Scientist: The target is an Rhs element Vgr protein from Cytophagales, possibly a single domain of it: MEVGPGSTLILSEQAKKKPALYIGPGAQLVVKKGGTLELQPHTKVTIAGQLIVEEGAHFDRSPLAEVQQLGTDKLRAK

The starting antibody Fv is: VH: QVQLQESGAEVMKPGASVKISCKATGYIFTRHYMEWVKQRPGHGLEWIGEIDPKRQKAYYNEKFKGKATFTADTSSNTAYMQLSSLTSEDSAVYYCARLWLTTFYWGQGTTLTVSS VL: DIELTQSPATLSVTPGDSVSLSCRASQSLNNNLHWYQQKSHESPRLLIKYASTLASGIPSRFSGSGSGTDFTLSINSVETEDFGMYFCQQMNPLSVTFGGGTKLEIK

Predicted structure:
């Protein structure tokens, strides 16, 4: 799955249920140059596969957004 | 090179208010939350809260609600923290910080001394 | 809120000694525990992320272990530049919390 140029994926704190994203084993989420991934407060991402932030991509993360890595080097910037 | 430049040290009397600034350079100010952290000798580090400069929305540690107020000026890329009704317990070093991935980039700290 | 309890409060050692610093969480963090070093008059510096991953530029004499509620920072053969404060830290949807710190000082 990719977040491409001019596209934005938001895990929003305003959702009725606490938003969560799971990136399964062997899967990856790539935030491409010009793309944006935003993690608002009170949200959670669990990374069993890979979350990749490419050069020129935007990763807007609150420390109140939990990012759980299941293993090593699951969240990477290029 | 991300840089967070805080305002200079302050000496204040009890009951006063103070406003600490944090000027950001080296990144897009509106794309990152700005954190505020208090450090007193013997009490370690305490997270005060954060502001989303894009939405002008602040989030506070419950312990600091009513004590701290955050604002951000997107025209000058500067975040502000106001501390009200100062007491000796407010004497501390205050850091602004910005999270990238798992790493905080810290300001140099602002020393606040509250004495009668 | 999650509480992080560090022990001991102070370690007095001679350069060349190996040491372990403890951080205990009031509830499970899985591996979401990070370690910072703070030298006198400096801002904190990340040492270990996600319990056991060495941060960029950090010497290999530092290592981290543990998961759940019990975490350890180890320094193999302490060097003079290692003296200072060490904090564990967590980030979750409710709060950012730091431990009370362990002071590593020369004996």
């Amino acid at each position: 799955m990719e977040v491409g140029p001019g596209s934005t994926l938001i895990l929003s704190e305003q959702a009725k249920k606490k938003p969560a994203l799971y990136i399964g084993p062997g899967a990856q989420l790539v935030v491409k140059k010009g793309g944006t991934l935003e993690l608002q407060p009170h949200t959670k991402v669990t990374i069993a596969g890979q979350l990749i932030v490419e050069e020129g991509a935007h990763f807007d993360r609150s420390p109140l957004a939990e990012v759980q890595q299941l293993g090593t080097d699951k969240l990477r910037a290029k | 090179q991300v840089q967070l430049q805080e305002s200079g040290a302050e000496v204040m009397k009890p009951g006063a208010s103070v406003k600490i600034s944090c000027k950001a350079t080296g990144y897009i100010f509106t794309r990152h939350y700005m954190e505020w952290v208090k450090q007193r000798p013997g009490h370690g580090l305490e997270w005060i809260g954060e502001i989303d400069p894009k939405r002008q929305k602040a989030y506070y540690n419950e312990k600091f609600k009513g004590k701290a107020t955050f604002t951000a000026d997107t025209s000058s890329n500067t975040a502000y923290m106001q501390l009200s009704s100062l007491t000796s317990e407010d004497s501390a070093v205050y850091y602004c910080a910005r999270l990238w991935l798992t790493t905080f980039y810290w300001g140099q700290g602002t020393t606040l001394t509250v004495s009668s | 809120d999650i509480e992080l309890t560090q022990s001991p409060a102070t370690l007095s050692v001679t350069p060349g000694d190996s040491v372990s610093l403890s951080c205990r969480a009031s509830q499970s963090l899985n591996n979401n525990l990070h370690w910072y070093q703070q030298k006198s008059h400096e801002s904190p510096r990340l040492l270990i992320k996600y319990a056991s991953t060495l941060a960029s530029g950090i010497p290999s004499r530092f290592s981290g272990s543990g998961s759940g509620t019990d975490f350890t920072l180890s320094i193999n053969s302490v060097e003079t530049e290692d003296f200072g404060m060490y904090f564990c830290q967590q980030m979750n949807p409710l709060s950012v919390t730091f431990g009370g710190g362990t002071k590593l000082e020369i004996k």

Colleague: All structures and binding changes here come from computed predictions, not measurements.

Scientist: The first round is VH Tyr33His, with each chain numbered sequentially. The tyrosine rests against target Pro41, Arg61 and Ser62. What happens?

Colleague: The swap is predicted to be deleterious, so the starting design remains the baseline. The histidine's backbone hydrogen-bonds to target Asp60, but the pose shifts and VH Lys54 loses its salt bridge to target Glu38. The larger tyrosine ring probably helps seat the binder.

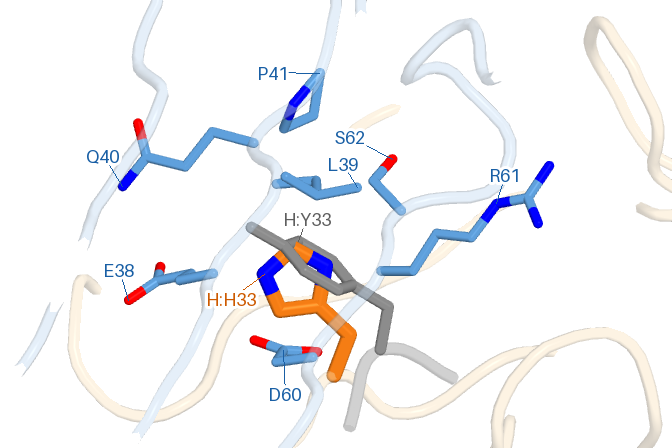
VH Tyr33His is shown with the old side chain in gray, the new one in orange, and target residues including Pro41, Asp60, Arg61 and Ser62 in blue. Each close-up shows one of several predicted models, with close polar atoms joined by dashes; only those that persist from model to model count as bonds in the text.

Scientist: What about VH Leu101Ile? This CDR-H3 leucine contacts target Phe59, Leu75 and Ala77, and its backbone hydrogen-bonds to target Arg61.

Colleague: The predicted effect is strongly negative. Isoleucine keeps the same contacts, so they don't explain the result. Branching next to the backbone may suit this loop poorly.

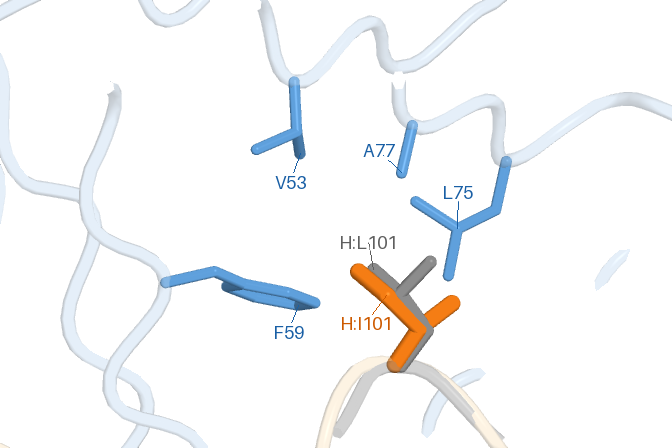
VH Leu101Ile is shown beside target Val53, Phe59, Leu75 and Ala77.

Scientist: Next is VH Glu35Asp, where the glutamate lies against target Pro63.

Colleague: That is predicted to be very harmful, and the binder can no longer be placed reliably. Aspartate preserves the charge, which suggests that glutamate's extra reach matters.

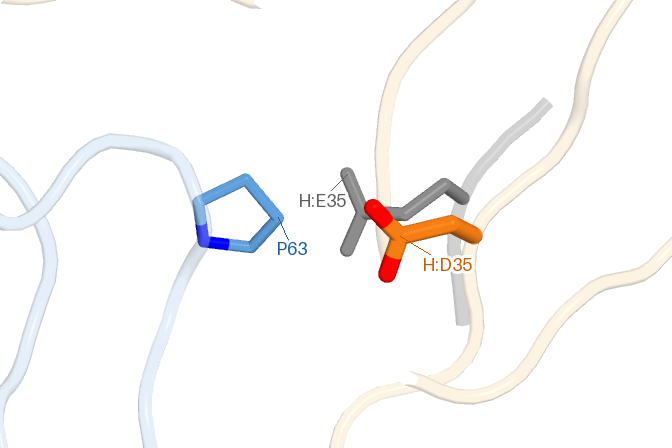
VH Glu35Asp is shown with target Pro63.

Scientist: And VH Tyr59Leu/Leu99Thr? The tyrosine hydrogen-bonds to target Glu13 and touches both it and Pro41. The leucine contacts target Arg61 and Pro63.

Colleague: Together they are predicted to be highly deleterious, with no dependable pose. Losing the aromatic hydrogen bond donor or the hydrophobic leucine could be responsible, but the pair doesn't separate them.

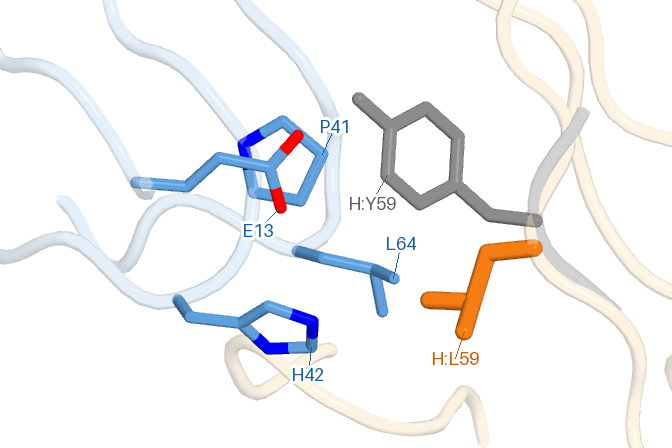
VH Tyr59Leu is overlaid on the baseline pose near target Glu13, Pro41, His42 and Leu64.

Scientist: How does VH Arg31Gln fare? The arginine hydrogen-bonds to target Thr36 and lies along His58 and Asp60.

Colleague: It has a large negative predicted effect, and the binding geometry becomes uncertain. Glutamine can still form hydrogen bonds, so arginine's length or its positive charge near target Asp60 may be what counts.

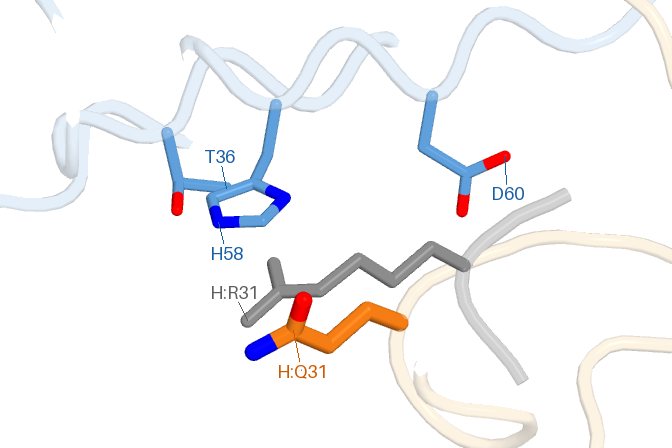
VH Arg31Gln is shown with target Thr36, His58 and Asp60.

Scientist: In CDR-L3, VL Leu94Asp replaces a leucine that only grazes target Leu64.

Colleague: This is predicted to be beneficial and becomes the baseline. Aspartate makes the same marginal contact, so the interface offers no clear explanation. Perhaps a charged group suits a position with so little to pack against.

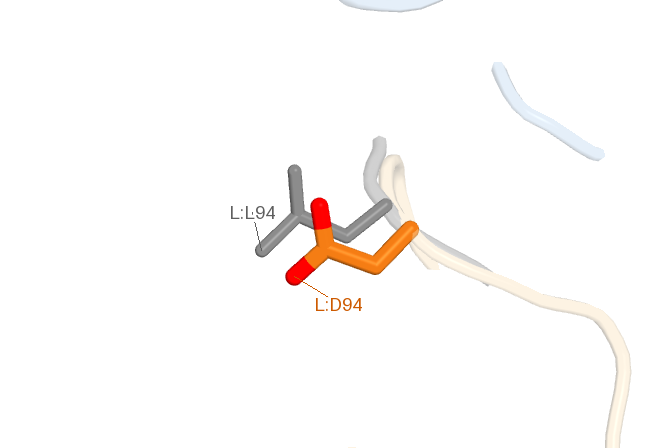
VL Leu94Asp is shown with no target residue close enough to draw.

Scientist: On that baseline comes VH Arg31Gly/Tyr59Leu. The arginine meets target Thr36, His58 and Asp60, and the tyrosine meets target Glu13 and Pro41.

Colleague: The combination is predicted to be severely harmful, and no trustworthy pose emerges. Both swaps remove hydrogen-bonding side chains, and glycine may also loosen CDR-H1, but their shares are unknown.

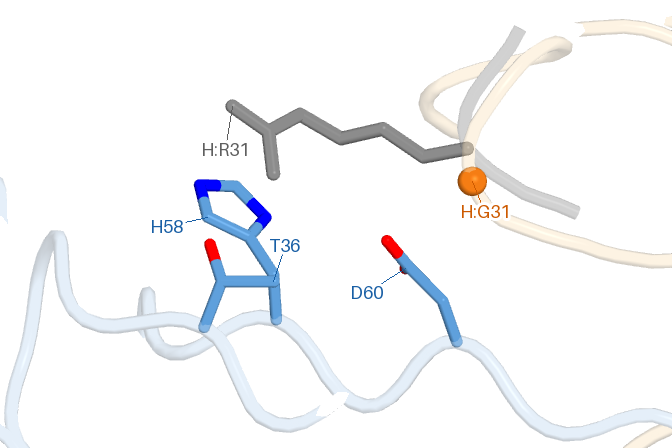
VH Arg31Gly is overlaid on the baseline pose beside target Thr36, His58 and Asp60.

Scientist: What does VH Glu35Tyr do, where the glutamate touches target Pro63?

Colleague: The predicted effect is negative. Tyrosine still touches that proline, so contact alone is not enough. Taken with the aspartate result, this suggests a preference for glutamate's combination of length and charge.

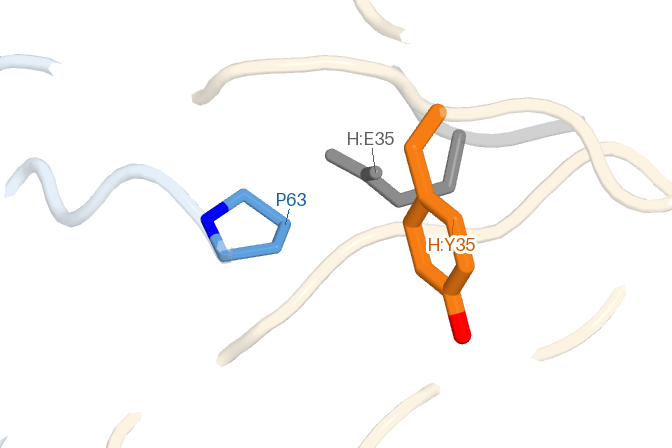
VH Glu35Tyr is shown next to target Pro63.

Scientist: Now VH Leu101Lys/VL Tyr50Thr. The leucine contacts target Phe59 and Leu75, with its backbone bond to Arg61. The tyrosine hydrogen-bonds to the backbone of target Val67 and leans on Gln69.

Colleague: This round is predicted to be strongly deleterious. Lysine keeps the backbone bond but now packs against target Ala77 instead, while threonine hardly reaches target Gln69. VH Arg31 gains a salt bridge to target Asp60. Charge on a hydrophobic patch and the lost tyrosine bond are both plausible costs.

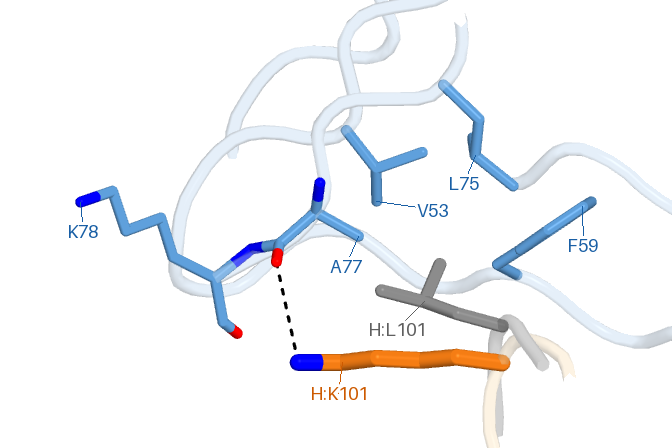
VH Leu101Lys is shown among target Val53, Phe59, Leu75, Ala77 and Lys78.

Scientist: And VL Pro93Leu? The proline sits against target Glu66, and its backbone hydrogen-bonds to target His42.

Colleague: It is predicted to be helpful and joins VL Asp94 in the baseline. The leucine's backbone bonds to target Glu66, which VL Asn92 now touches. Hydrogen bonds also form from VL Asp94 to target His42 and from VL Asn32 to the backbone of target Val67. Removing proline's constraint probably lets the loop settle differently.

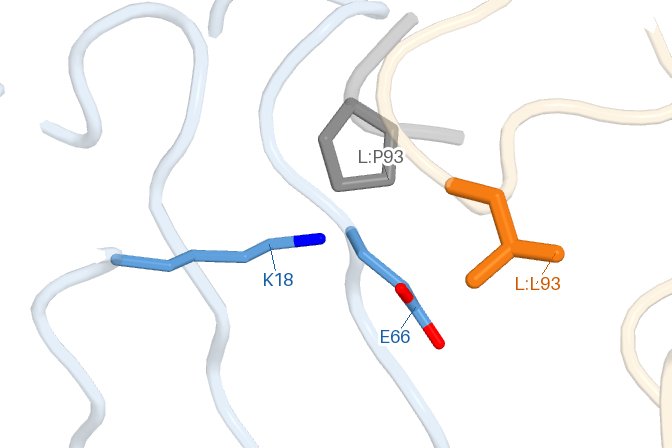
VL Pro93Leu is shown near target Lys18 and Glu66, with the earlier binder overlaid on the new pose.

Scientist: The next swap is VH Leu99Ala, at the leucine touching target Arg61 and Pro63.

Colleague: Its predicted effect is sharply negative. Alanine reaches only the proline, and VH Trp100 loses contact with target Val53, although some contacts appear elsewhere. Leucine's bulk likely supports the surrounding CDR-H3 packing.

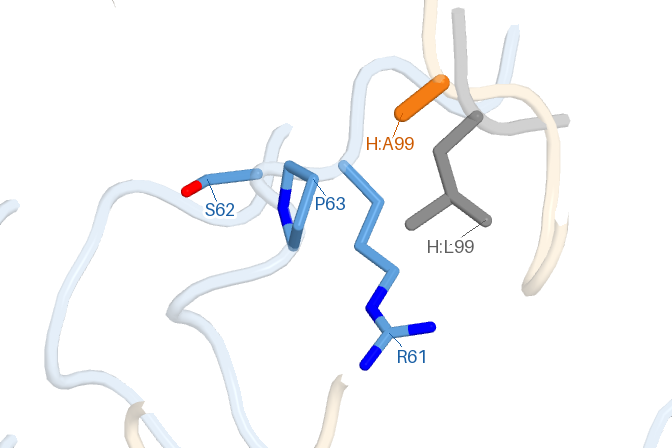
VH Leu99Ala is shown with target Arg61, Ser62 and Pro63.

Scientist: What about VH His32Asn? The histidine just brushes target Phe59 and Asp60.

Colleague: That is predicted to be neutral, and the baseline keeps histidine. Asparagine only skims target Asp60, so neither side chain seems to contribute much.

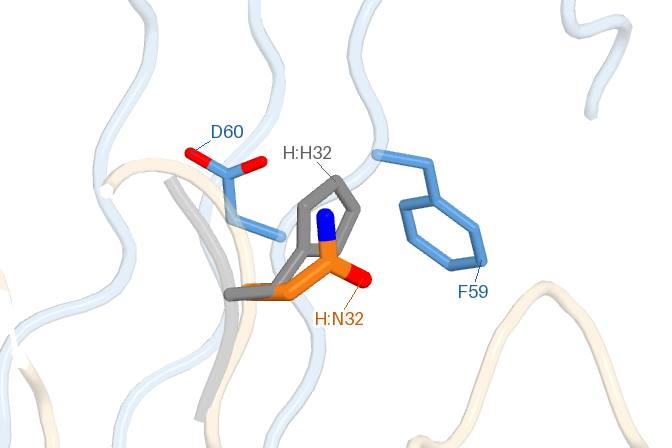
VH His32Asn is shown near target Phe59 and Asp60.

Scientist: Then VL Leu93Met, where the leucine's backbone bonds to target Glu66?

Colleague: It is predicted to be harmless but brings no gain, so leucine stays. Methionine contacts target Lys18, His42, Thr43 and Lys44, and its backbone bond moves to His42. Meanwhile VL Asp94 loses its hold on that histidine, so gains and losses may cancel.

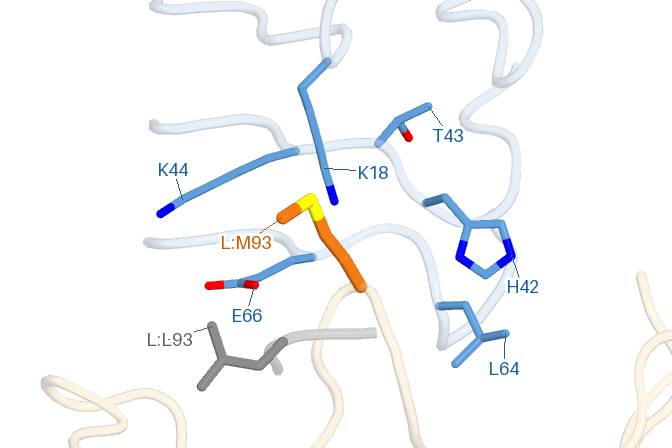
VL Leu93Met is shown with target Lys18, His42, Thr43, Lys44 and Glu66.

Scientist: How about VH Leu101Met/VL Leu93Ser? The VH leucine now contacts target Val53, Phe59, Leu75 and Ala77, with its backbone bond to Arg61. The VL leucine has its backbone bond to target Glu66.

Colleague: The predicted effect is positive, and both swaps enter the baseline. Methionine keeps the leucine's contacts and adds target Arg76. Serine touches target Lys18 and His42, hydrogen-bonds to Lys18, and bonds through its backbone to His42 and Glu66. VH Arg31 gains a salt bridge to target Asp60, while VL Asp94 lets go of target His42. Flexible hydrophobic packing, the added polar bonds or both could explain the gain.

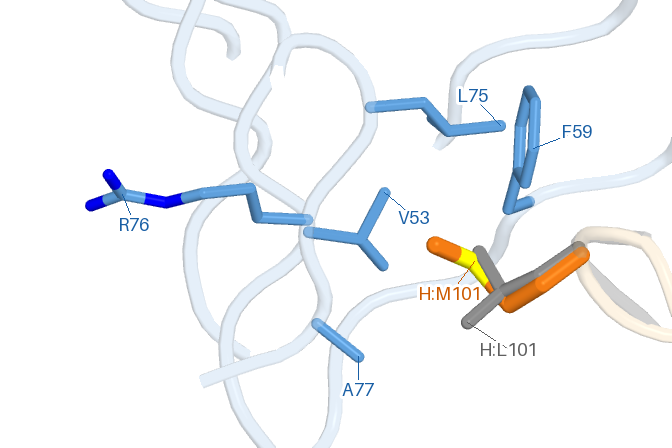
VH Leu101Met is shown against target Val53, Phe59, Leu75, Arg76 and Ala77.

Scientist: Next is VL Met91Trp. The methionine rests on target Pro63.

Colleague: This one is predicted to be very harmful. Tryptophan still touches the proline, but VH Glu50 and VL Val96 lose contact with it, and VL Asn32 loses its bond to target Val67. The bulky ring probably crowds its neighbors.

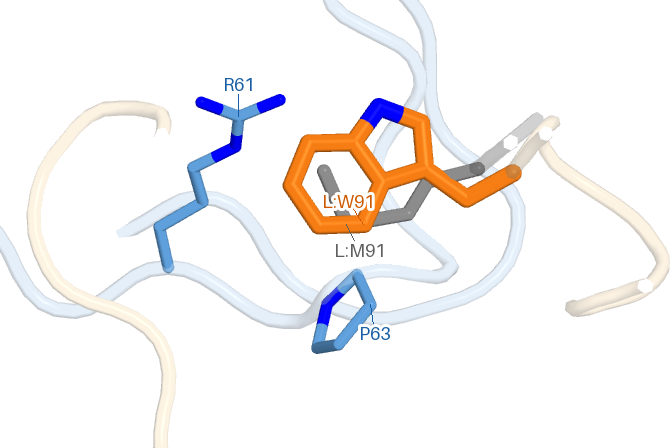
VL Met91Trp is shown beside target Arg61 and Pro63.

Scientist: And VL Asn32Phe, at the asparagine that hydrogen-bonds to the backbone of target Val67?

Colleague: A large negative effect is predicted. Phenylalanine lies against target Leu75, Arg76 and Ala77 in a shifted pose, and VH Arg31 loses target Thr36, His58 and Asp60. The new packing seems to come at the expense of the overall fit.

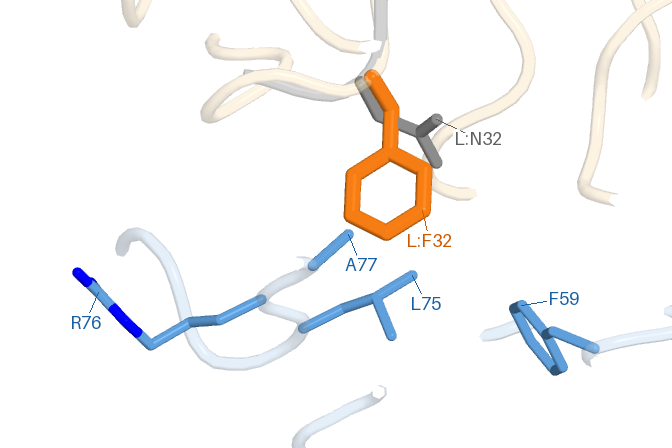
VL Asn32Phe is shown near target Phe59, Leu75, Arg76 and Ala77, with the earlier binder overlaid on the new pose.

Scientist: What happens with VL Tyr50Phe/Asn92Arg? The tyrosine bonds to the backbone of target Val67 and touches Gln69, while the asparagine touches target Glu66.

Colleague: The pair is predicted to be highly deleterious. Arginine forms a salt bridge with target Glu66, and phenylalanine keeps the packing but lacks the hydrogen bond. VL Asn31 and VL Ser93 also lose contacts. The missing hydroxyl or a disturbance of CDR-L3 by arginine could be responsible.

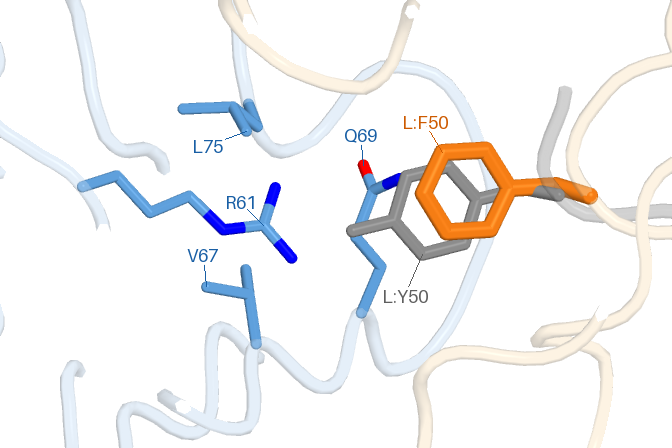
VL Tyr50Phe is shown with target Arg61, Val67, Gln69 and Leu75.

Scientist: And VH Tyr33Leu/Met101Trp? The tyrosine contacts target Pro41, Arg61 and Ser62. The methionine covers target Val53, Phe59 and Leu75 through Ala77, with its backbone bond to Arg61.

Colleague: The predicted effect is strongly negative, and the pose is too uncertain to read. Leucine may not replace the aromatic packing, or tryptophan may be too large for the patch. Neither swap is isolated.

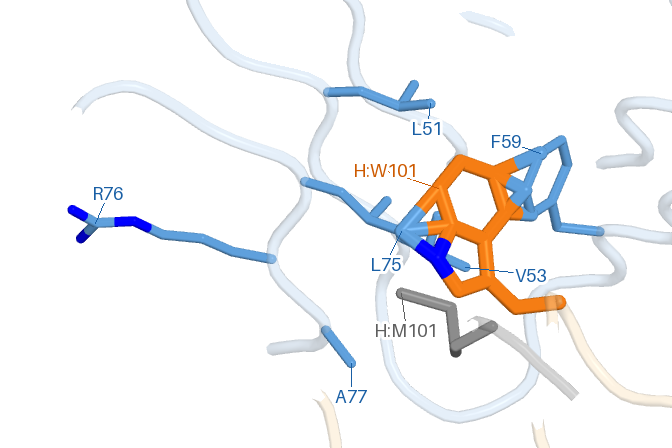
VH Met101Trp is shown among target Leu51, Val53, Phe59, Leu75, Arg76 and Ala77.

Scientist: Which design is best overall?

Colleague: The one carrying VH Leu101Met and VL Pro93Ser/Leu94Asp, whose predicted binding is far better than the start's: VH: QVQLQESGAEVMKPGASVKISCKATGYIFTRHYMEWVKQRPGHGLEWIGEIDPKRQKAYYNEKFKGKATFTADTSSNTAYMQLSSLTSEDSAVYYCARLWMTTFYWGQGTTLTVSS VL: DIELTQSPATLSVTPGDSVSLSCRASQSLNNNLHWYQQKSHESPRLLIKYASTLASGIPSRFSGSGSGTDFTLSINSVETEDFGMYFCQQMNSDSVTFGGGTKLEIK

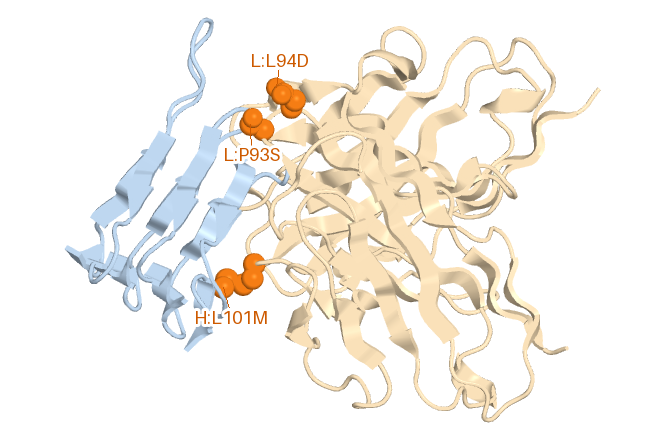
The whole final complex is shown with the target in pale blue, the binder in pale orange, and side chains that differ from the start as orange spheres.

Scientist: So what does this target want from a binder?

Colleague: The predictions favor a flexible hydrophobic side chain at VH 101, methionine or leucine, on target Val53, Phe59, Leu75 and Ala77. Around target Pro63 they favor the close fit of VH Glu35, VH Leu99 and VL Met91. They also prefer the aromatic VH Tyr33 by target Pro41 and the long, positive VH Arg31 by target Asp60.

VL Asn32 and VL Tyr50 supply hydrogen bonds to the backbone of target Val67. CDR-L3 does better without proline at VL 93 and with aspartate at VL 94, which ends up salt-bridged to target Lys18. Basic CDR-H2 residues pair with target Glu13 and Glu38, though no swap tests them.

The predictions argue against isoleucine at VH 101, shrinking or enlarging the side chains around target Pro63, and trading the hydrogen bond at VL 32 for aromatic bulk. Lysine or tryptophan at VH 101 and loss of VH Tyr59 or VL Tyr50 also look unfavorable, though that evidence comes only from paired swaps.